Minibinder design against Nosema guanylate kinase

The target is guanylate kinase from Nosema, an enzyme that phosphorylates GMP to GDP. The sequence used may cover only one domain of the protein.

Target sequence: MNTNHILISGPSASGKTTLIRNLLKNYKSLSFSVSHTTRPRREGEVDGKDYHFITVDDFLSLIKNGKILEYTIFNGNYYGTSFSELSSKIPKIFDVEYEGVLHFKNNFPYFKFIFIDCDKETIKGRLSNRGDKEKDIEARLKLYDKFQEIKGEFDKIVMNNKSIEEGLKEIVEYLKLD

Starting design, a 75-residue minibinder: QTAEEKRAAEIQPKLMPSLKFLYKISDGKTKKALKAVMKELAARPKTRKEMRGLIDRLKDYLNSDQADALYSLLQ

Predicted starting complex, target first:
Amino acid sequence: MNTNHILISGPSASGKTTLIRNLLKNYKSLSFSVSHTTRPRREGEVDGKDYHFITVDDFLSLIKNGKILEYTIFNGNYYGTSFSELSSKIPKIFDVEYEGVLHFKNNFPYFKFIFIDCDKETIKGRLSNRGDKEKDIEARLKLYDKFQEIKGEFDKIVMNNKSIEEGLKEIVEYLKLD
Amino acid sequence: QTAEEKRAAEIQPKLMPSLKFLYKISDGKTKKALKAVMKELAARPKTRKEMRGLIDRLKDYLNSDQADALYSLLQ
Repeated sequence: MNTNHILISGPSASGKTTLIRNLLKNYKSLSFSVSHTTRPRREGEVDGKDYHFITVDDFLSLIKNGKILEYTIFNGNYYGTSFSELSSKIPKIFDVEYEGVLHFKNNFPYFKFIFIDCDKETIKGRLSNRGDKEKDIEARLKLYDKFQEIKGEFDKIVMNNKSIEEGLKEIVEYLKLD
Repeated sequence: QTAEEKRAAEIQPKLMPSLKFLYKISDGKTKKALKAVMKELAARPKTRKEMRGLIDRLKDYLNSDQADALYSLLQ
């Protein structure tokens, strides 16, 4: 009977995306909150799955009509969440970056807030294996440190140091999906 | 405490933050209507029927997506 939506956040290379994909694959009692964007669709992306790809004029109309719950502008493109995402009867997973966490906590504190954490050395190793440049690794590790400062805003911390299966098990137990 | 009273008690703390958010992003008559509903909601524990009545008073001020978000909390 709990219909609370779920916010999932965590630093780059924490395994967050993989955990979300596995949750959605294995548990049809969950759905994904699909954001709107004005950036062009990329090869391999699917409208209505990765994003709702819309024009700038359409996005501005949604804002004007009070249909956008939050938005940001990145590289000249709008990204936002619509109010219609809140009324789903199935709990939705909101994949939220660092900048959005406090916005949701302040305005929708009844969401279940899950932090996908990992020790810093594991993050560093994953970023290095990805082939990221040293400057980019340093920038992502600074964002990692910022995430540690807001860890207290989350209801559940999942340590994803070992395997995806262990991280998934912690989330499944916390959400009581089985 | 009845099952209905327990359910209403679970819902009421979710409704106030949503009303506060709508209040912050609204203006004019909508903001005034939200303030009045928020004051009534804060005054005492409410049944789900009473909370639905409060949302019904907002229906003419909110768009359908906003209203549906509030109604969905009463499930």

The site combines a largely hydrophobic patch, formed by target Leu69, Phe83, Leu86, Phe108, Pro109 and Tyr110, with polar edges at the target's N terminus, Asn65 to Lys67, and Ser87 to Lys89. The binder meets it mainly with helices 1 and 4. All structures and outcomes here come from computation, and none has been measured experimentally. Every mutation is in the binder, and each variant is made from and compared with the working design, the best one up to that point.

1. Pro17→Ile + Leu41→Asn scores about level with the starting design. Isoleucine rests against target Pro109 from helix 1, as proline does, and position 41 in helix 2 has no steady contact with the target as either residue. The starting design remains the working design.

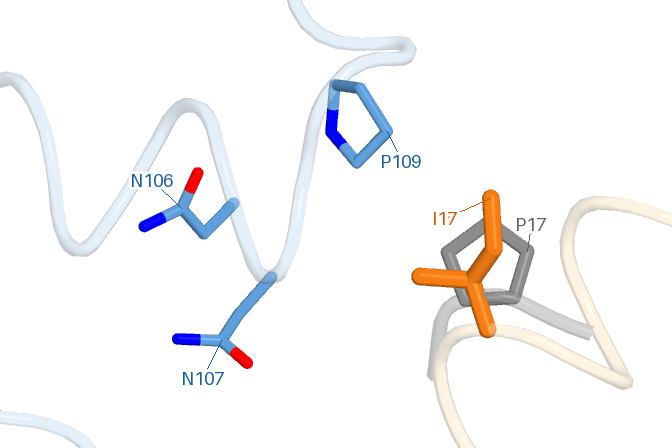
Pro17→Ile near target Asn106, Asn107 and Pro109, with the old side chain gray, the new one orange and target residues blue. Here and below, any dashes link polar atoms that lie close in one sampled model; the text counts only contacts that most of the models share.

2. Lys14→Gln + Ser72→Asp gives a large predicted loss. In the working design, Lys14 of helix 1 hydrogen-bonds to target Asn4 and lies against target Tyr110, while Ser72 of helix 4 touches target Ser87. The variant cannot be placed reliably on the target and is dropped. Either the shorter, neutral side chain at 14 or the new negative charge at 72 could be responsible.

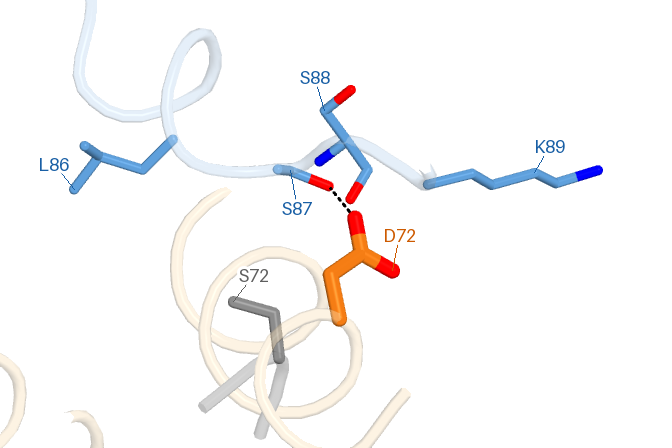
Ser72→Asp beside target Leu86, Ser87, Ser88 and Lys89.

3. Lys14→Arg is predicted to bind worse. Arginine keeps the positive charge, the hydrogen bond to target Asn4 and the contact with target Tyr110, so the contacts do not explain the loss. Lysine stays.

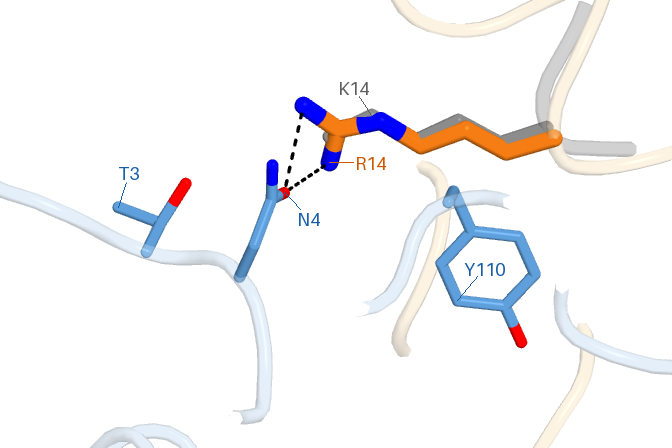
Lys14→Arg with target Thr3, Asn4 and Tyr110.

4. Pro17→His is favored by the calculation. Proline touches only target Pro109, whereas histidine also reaches target Tyr110, and binder Gln75 gains a contact with target Lys89. The broader coverage may help, as may removing a proline from a helix, although the isoleucine of variant 1 also removes it without a gain. This becomes the working design.

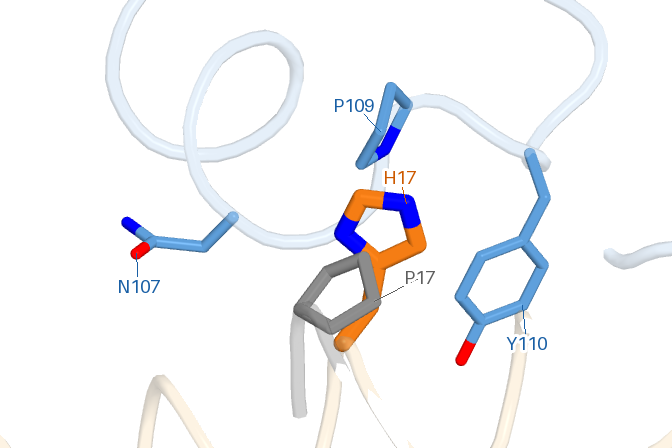
Pro17→His with target Asn107, Pro109 and Tyr110.

5. Ser18→Met + Ser72→Tyr brings a predicted gain. Position 18 in helix 1 trades a hydrogen bond to target Tyr110 for nonpolar contact with target Leu86 and Phe108. Position 72 gives up a hydrogen bond to the backbone of target Leu86, and its new ring extends beyond target Ser87 to Ser88 and Lys89, while binder Gln75 loses its contact with that lysine. Burying more surface plausibly outweighs the lost hydrogen bonds, though the share of each mutation is unknown. Both are carried forward.

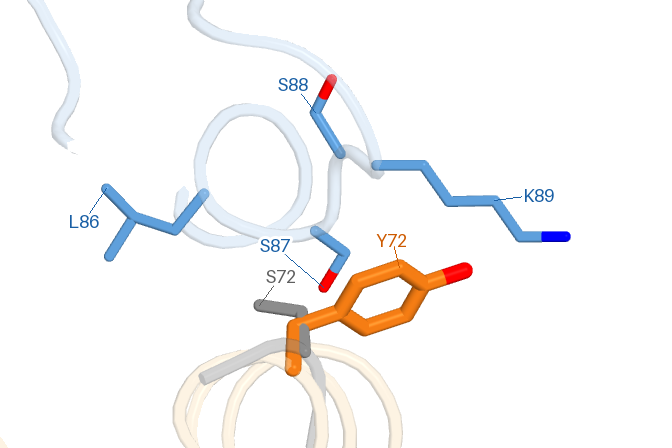
Ser72→Tyr alongside target Leu86, Ser87, Ser88 and Lys89.

6. Lys14→Arg, now on the design carrying His17, Met18 and Tyr72, scores far below the working design. Arginine again preserves the contacts with target Asn4 and Tyr110, but binder Phe21 no longer touches target Phe108. That may reflect a shift of helix 1, though it hardly explains so large a loss. The mutation is not kept.

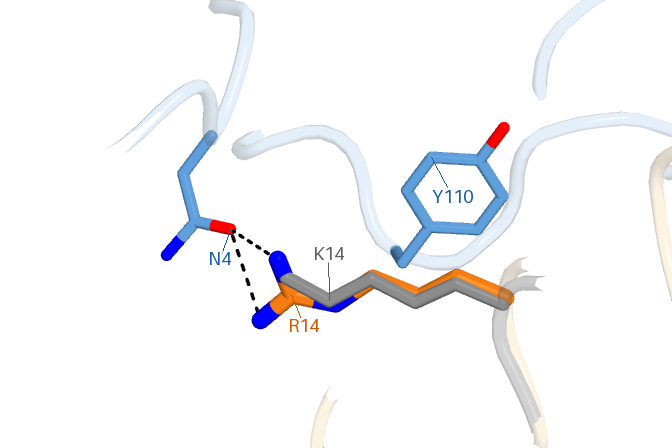
Lys14→Arg next to target Asn4 and Tyr110.

7. His17→Ile + Gln66→Met is strongly disfavored by the calculation. Isoleucine touches target Pro109 and Tyr110 just as histidine does. In helix 4, methionine stays against target Phe83 and close to Gly66, but cannot make the hydrogen bond that glutamine makes to that glycine's backbone. The missing bond is a plausible cause, although a cost at position 17 cannot be excluded. Neither mutation is retained.

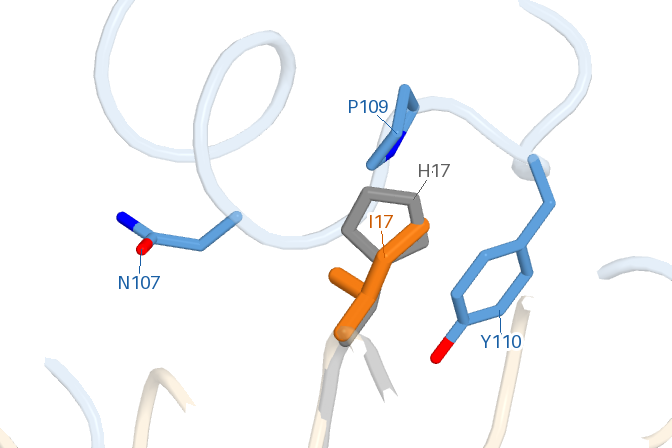
His17→Ile with target Asn107, Pro109 and Tyr110.

8. Phe21→Leu + Gln75→Trp is predicted to bind better. In helix 1, the smaller leucine keeps target Phe83, Asn107 and Phe108 and lets go of target Leu69 and His103. At the binder's C terminus, tryptophan lies against target Lys89, which glutamine only grazes, and an indole ring is a good partner for a lysine's long, charged side chain. Binder Asn63 and Asp65 also settle against target Lys67. A better fit at 21, the new contact at 75 or both could account for the gain, and the pair joins the working design.

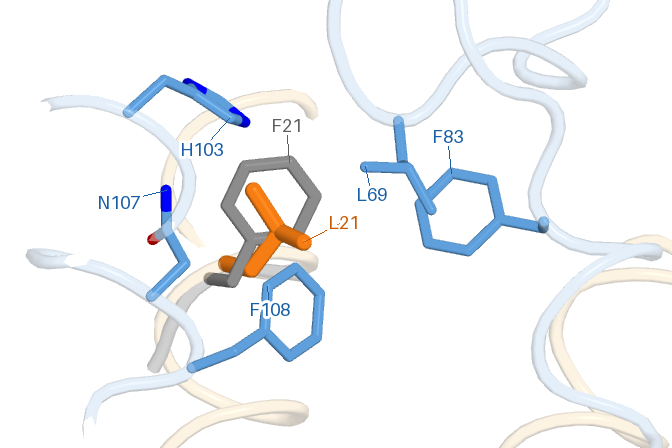
Phe21→Leu among target Leu69, Phe83, His103, Asn107 and Phe108.

9. Lys14→Arg, on the design that now includes Leu21 and Trp75, leaves the prediction essentially unchanged. Arginine keeps target Asn4 and Tyr110 and adds a hydrogen bond to the backbone of target Thr3. Elsewhere, binder Met18 loses target Phe108, and binder Lys24 loses its hydrogen bond to target Asn107. These changes may cancel, and the effect of arginine evidently depends on the surrounding design. Lys14 is retained.

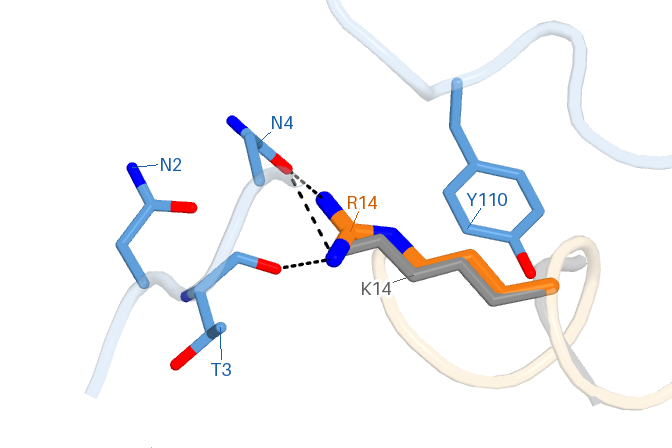
Lys14→Arg with target Asn2, Thr3, Asn4 and Tyr110.

10. Ile25→Phe + Ala69→Ser produces a large predicted loss. Ile25 in helix 1 normally leans on target Phe83, and Ala69 in helix 4 sits against target Leu86 while its backbone hydrogen-bonds to target Ser87. No dependable binding mode emerges for the variant, which is set aside. The ring may crowd position 25, or the hydroxyl may suit the nonpolar spot at 69 poorly.

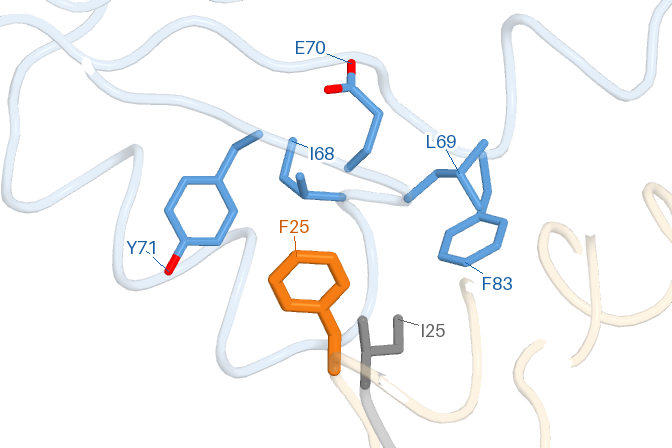
Ile25→Phe near target Ile68, Leu69, Glu70, Tyr71 and Phe83.

11. His17→Tyr + Asp65→Gln scores about the same as the working design. Tyrosine covers target Pro109 and Tyr110, as histidine does. In helix 4, glutamine forfeits the salt bridge to target Lys67 but still touches that residue, reaches target Ser84 and hydrogen-bonds to target Ser82. Binder Asn63 loses its contact with target Lys67. The salt bridge appears replaceable in this combination, but with no gain the working design stands.

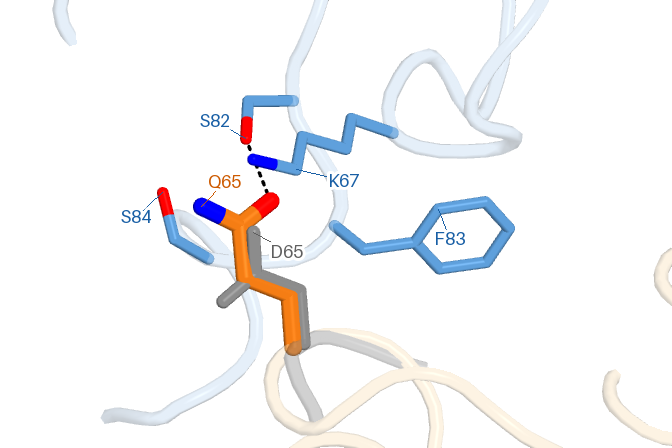
Asp65→Gln with target Lys67, Ser82, Phe83 and Ser84.

12. Leu22→Asn is predicted to bind far worse. Leucine in helix 1 presses against target Phe83, and with asparagine there the complex cannot be modelled with confidence. A short polar amide is a poor substitute beside that ring and is less suited to a helix, so the packing, the binder's fold or both may suffer. Leu22 stays.

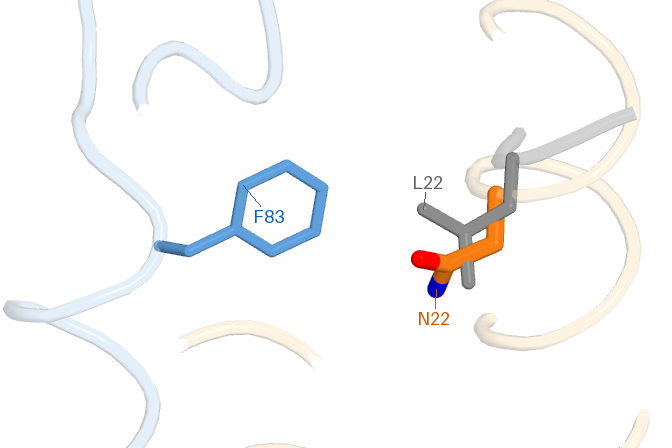
Leu22→Asn facing target Phe83.

13. His17→Leu + Met18→Leu scores above the working design. Leu17 keeps target Pro109 and Tyr110. Leu18 keeps target Leu86 and Phe108 but lacks methionine's reach to target Phe83, and the hydrogen bond from binder Lys24 to target Asn107 is lost. The contacts alone do not explain the gain. Leucine may simply fit this nonpolar surface well, being helix-friendly and less flexible than methionine. Both mutations are adopted.

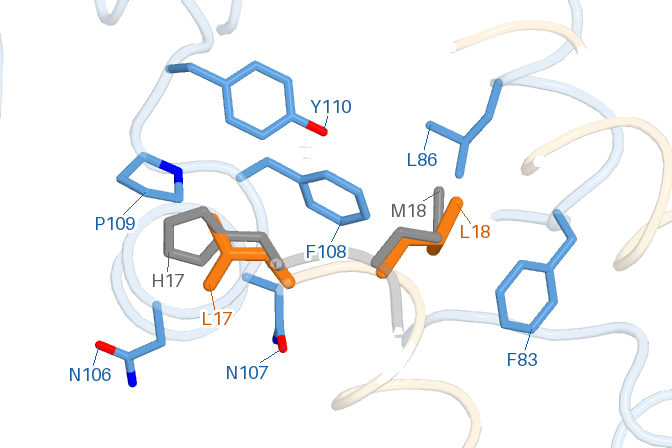
His17→Leu + Met18→Leu with target Phe83, Leu86, Asn106, Asn107, Phe108, Pro109 and Tyr110.

14. Leu21→Phe + Trp75→Gln, which restores the starting residues, gives a large predicted loss. Phenylalanine regains target Leu69 and His103 but loses Phe108, glutamine has no steady hold on the target, and binder Leu18 parts from target Leu86. Hydrogen bonds gained from binder Lys24 to target Asn107 and from the backbone of binder Asp68 to target Ser87 do not make up the difference. This agrees with variant 8, again without separating the two positions, so Leu21 and Trp75 remain.

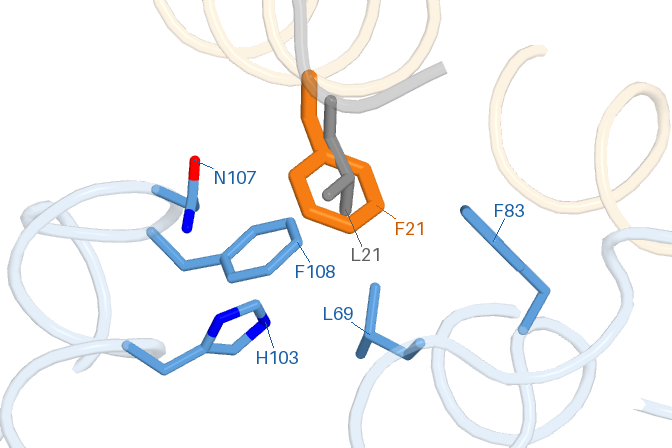
Leu21→Phe among target Leu69, Phe83, His103, Asn107 and Phe108.

15. Gln66→His + Tyr72→Asn is disfavored by the calculation. Histidine preserves the hydrogen bond to the backbone of target Gly66 and the contact with target Phe83. Asparagine touches target Ser87 and hydrogen-bonds to the backbone of target Ser88, but falls short of target Lys89. Binder Leu18 loses target Leu86, and hydrogen bonds disappear from binder Lys14 to target Asn2 and from binder Asn63 to the backbone of target Gly66. The interface seems to loosen broadly, perhaps for want of the tyrosine ring, and the variant is discarded.

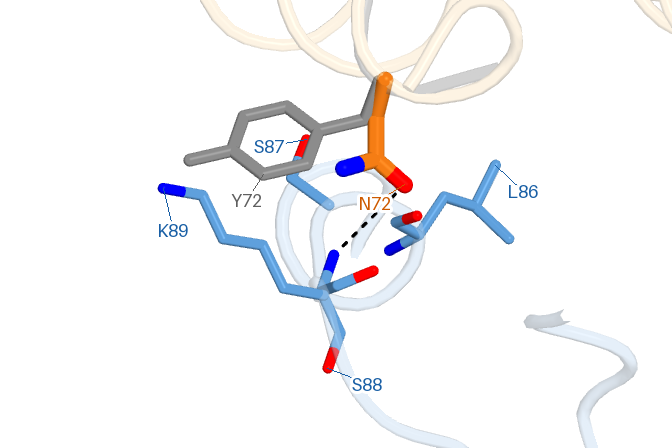
Tyr72→Asn beside target Leu86, Ser87, Ser88 and Lys89.

16. Gln66→Phe + Tyr72→Gln scores far below the working design. Its placement on the target is too uncertain to assign contacts. Phenylalanine cannot supply the side-chain hydrogen bond to target Gly66, and glutamine lacks the ring that spans target Ser87 to Lys89. Either could matter, and neither mutation is kept.

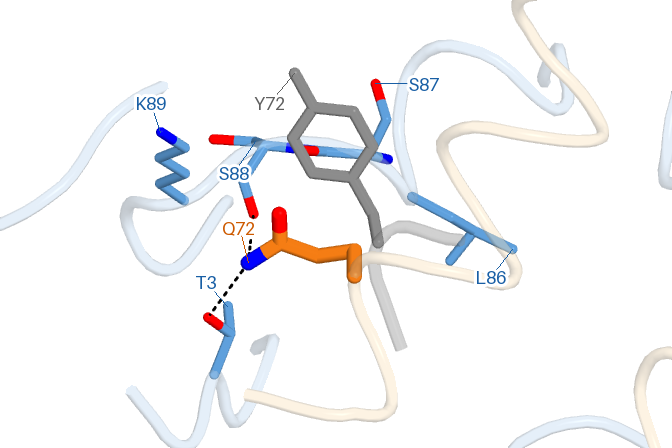
Tyr72→Gln with target Thr3, Leu86, Ser87, Ser88 and Lys89.

17. Gln66→Tyr + Trp75→Glu leads to a large predicted loss. Here too the modelled complex is unreliable. Tyrosine may be too bulky for the place glutamine occupies between target Gly66 and Phe83. Glutamate could in principle pair with target Lys89, but it removes the broad ring that lies there. The working design is unchanged.

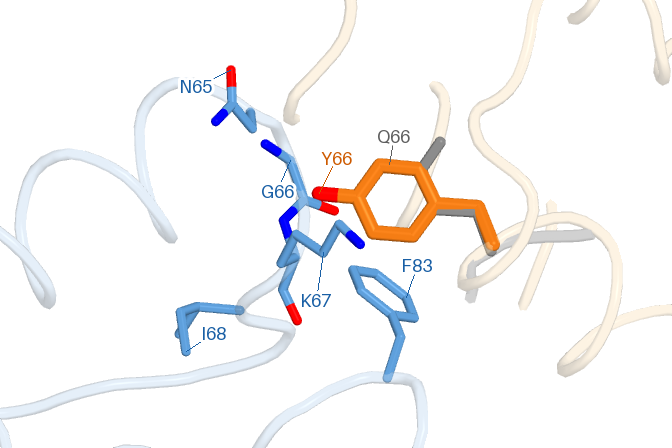
Gln66→Tyr, with the variant laid onto the earlier design's pose, near target Asn65, Gly66, Lys67, Ile68 and Phe83.

The best design overall is variant 13, which differs from the start by Pro17→Leu + Ser18→Leu + Phe21→Leu + Ser72→Tyr + Gln75→Trp. It is predicted to bind far better than the starting design, and its interface is modelled with confidence.

Final sequence: QTAEEKRAAEIQPKLMLLLKLLYKISDGKTKKALKAVMKELAARPKTRKEMRGLIDRLKDYLNSDQADALYYLLW

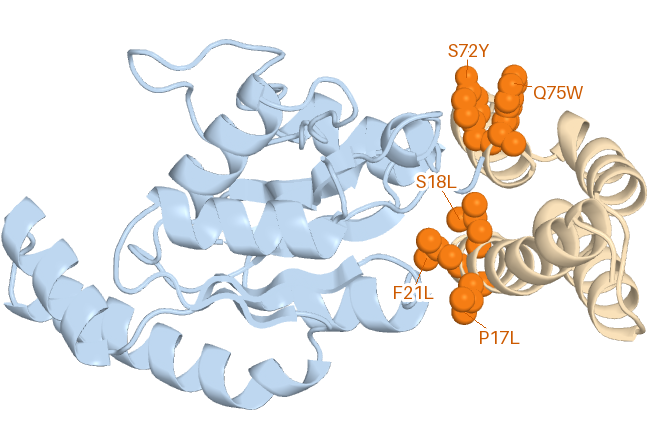
The whole final complex, with the target pale blue, the binder pale orange and the side chains that differ from the start as orange spheres.

The predictions favor an aliphatic face on binder helix 1: leucines at 17, 18, 21 and 22, together with Ile25, covering target Phe83, Leu86 and Phe108 to Tyr110. Position 17 looks the most accommodating, while 22 appears to need a hydrophobic side chain. Near the binder's C terminus, the calculation prefers large aromatics, Tyr72 and Trp75, along target Ser87 to Lys89, with the small Ala69 against target Leu86.

At the polar edges, the favored design uses binder Arg7 and Lys14 to hydrogen-bond to the target's N terminus. Binder Asn63 and Gln66 bond to the target backbone around Gly66, and binder Asp65 forms a salt bridge with target Lys67, although glutamine is tolerated at 65 in one pairing.

The clearest changes to avoid, each tested alone, are asparagine at 22 and arginine at 14, the latter ranging from neutral to a large predicted loss. The predictions also weigh against replacing Gln66, exchanging Tyr72 or Trp75 for smaller polar residues, and the pairs Ile25→Phe + Ala69→Ser and Lys14→Gln + Ser72→Asp. These warnings rest on double mutations, so they apply more firmly to the combinations than to any single position.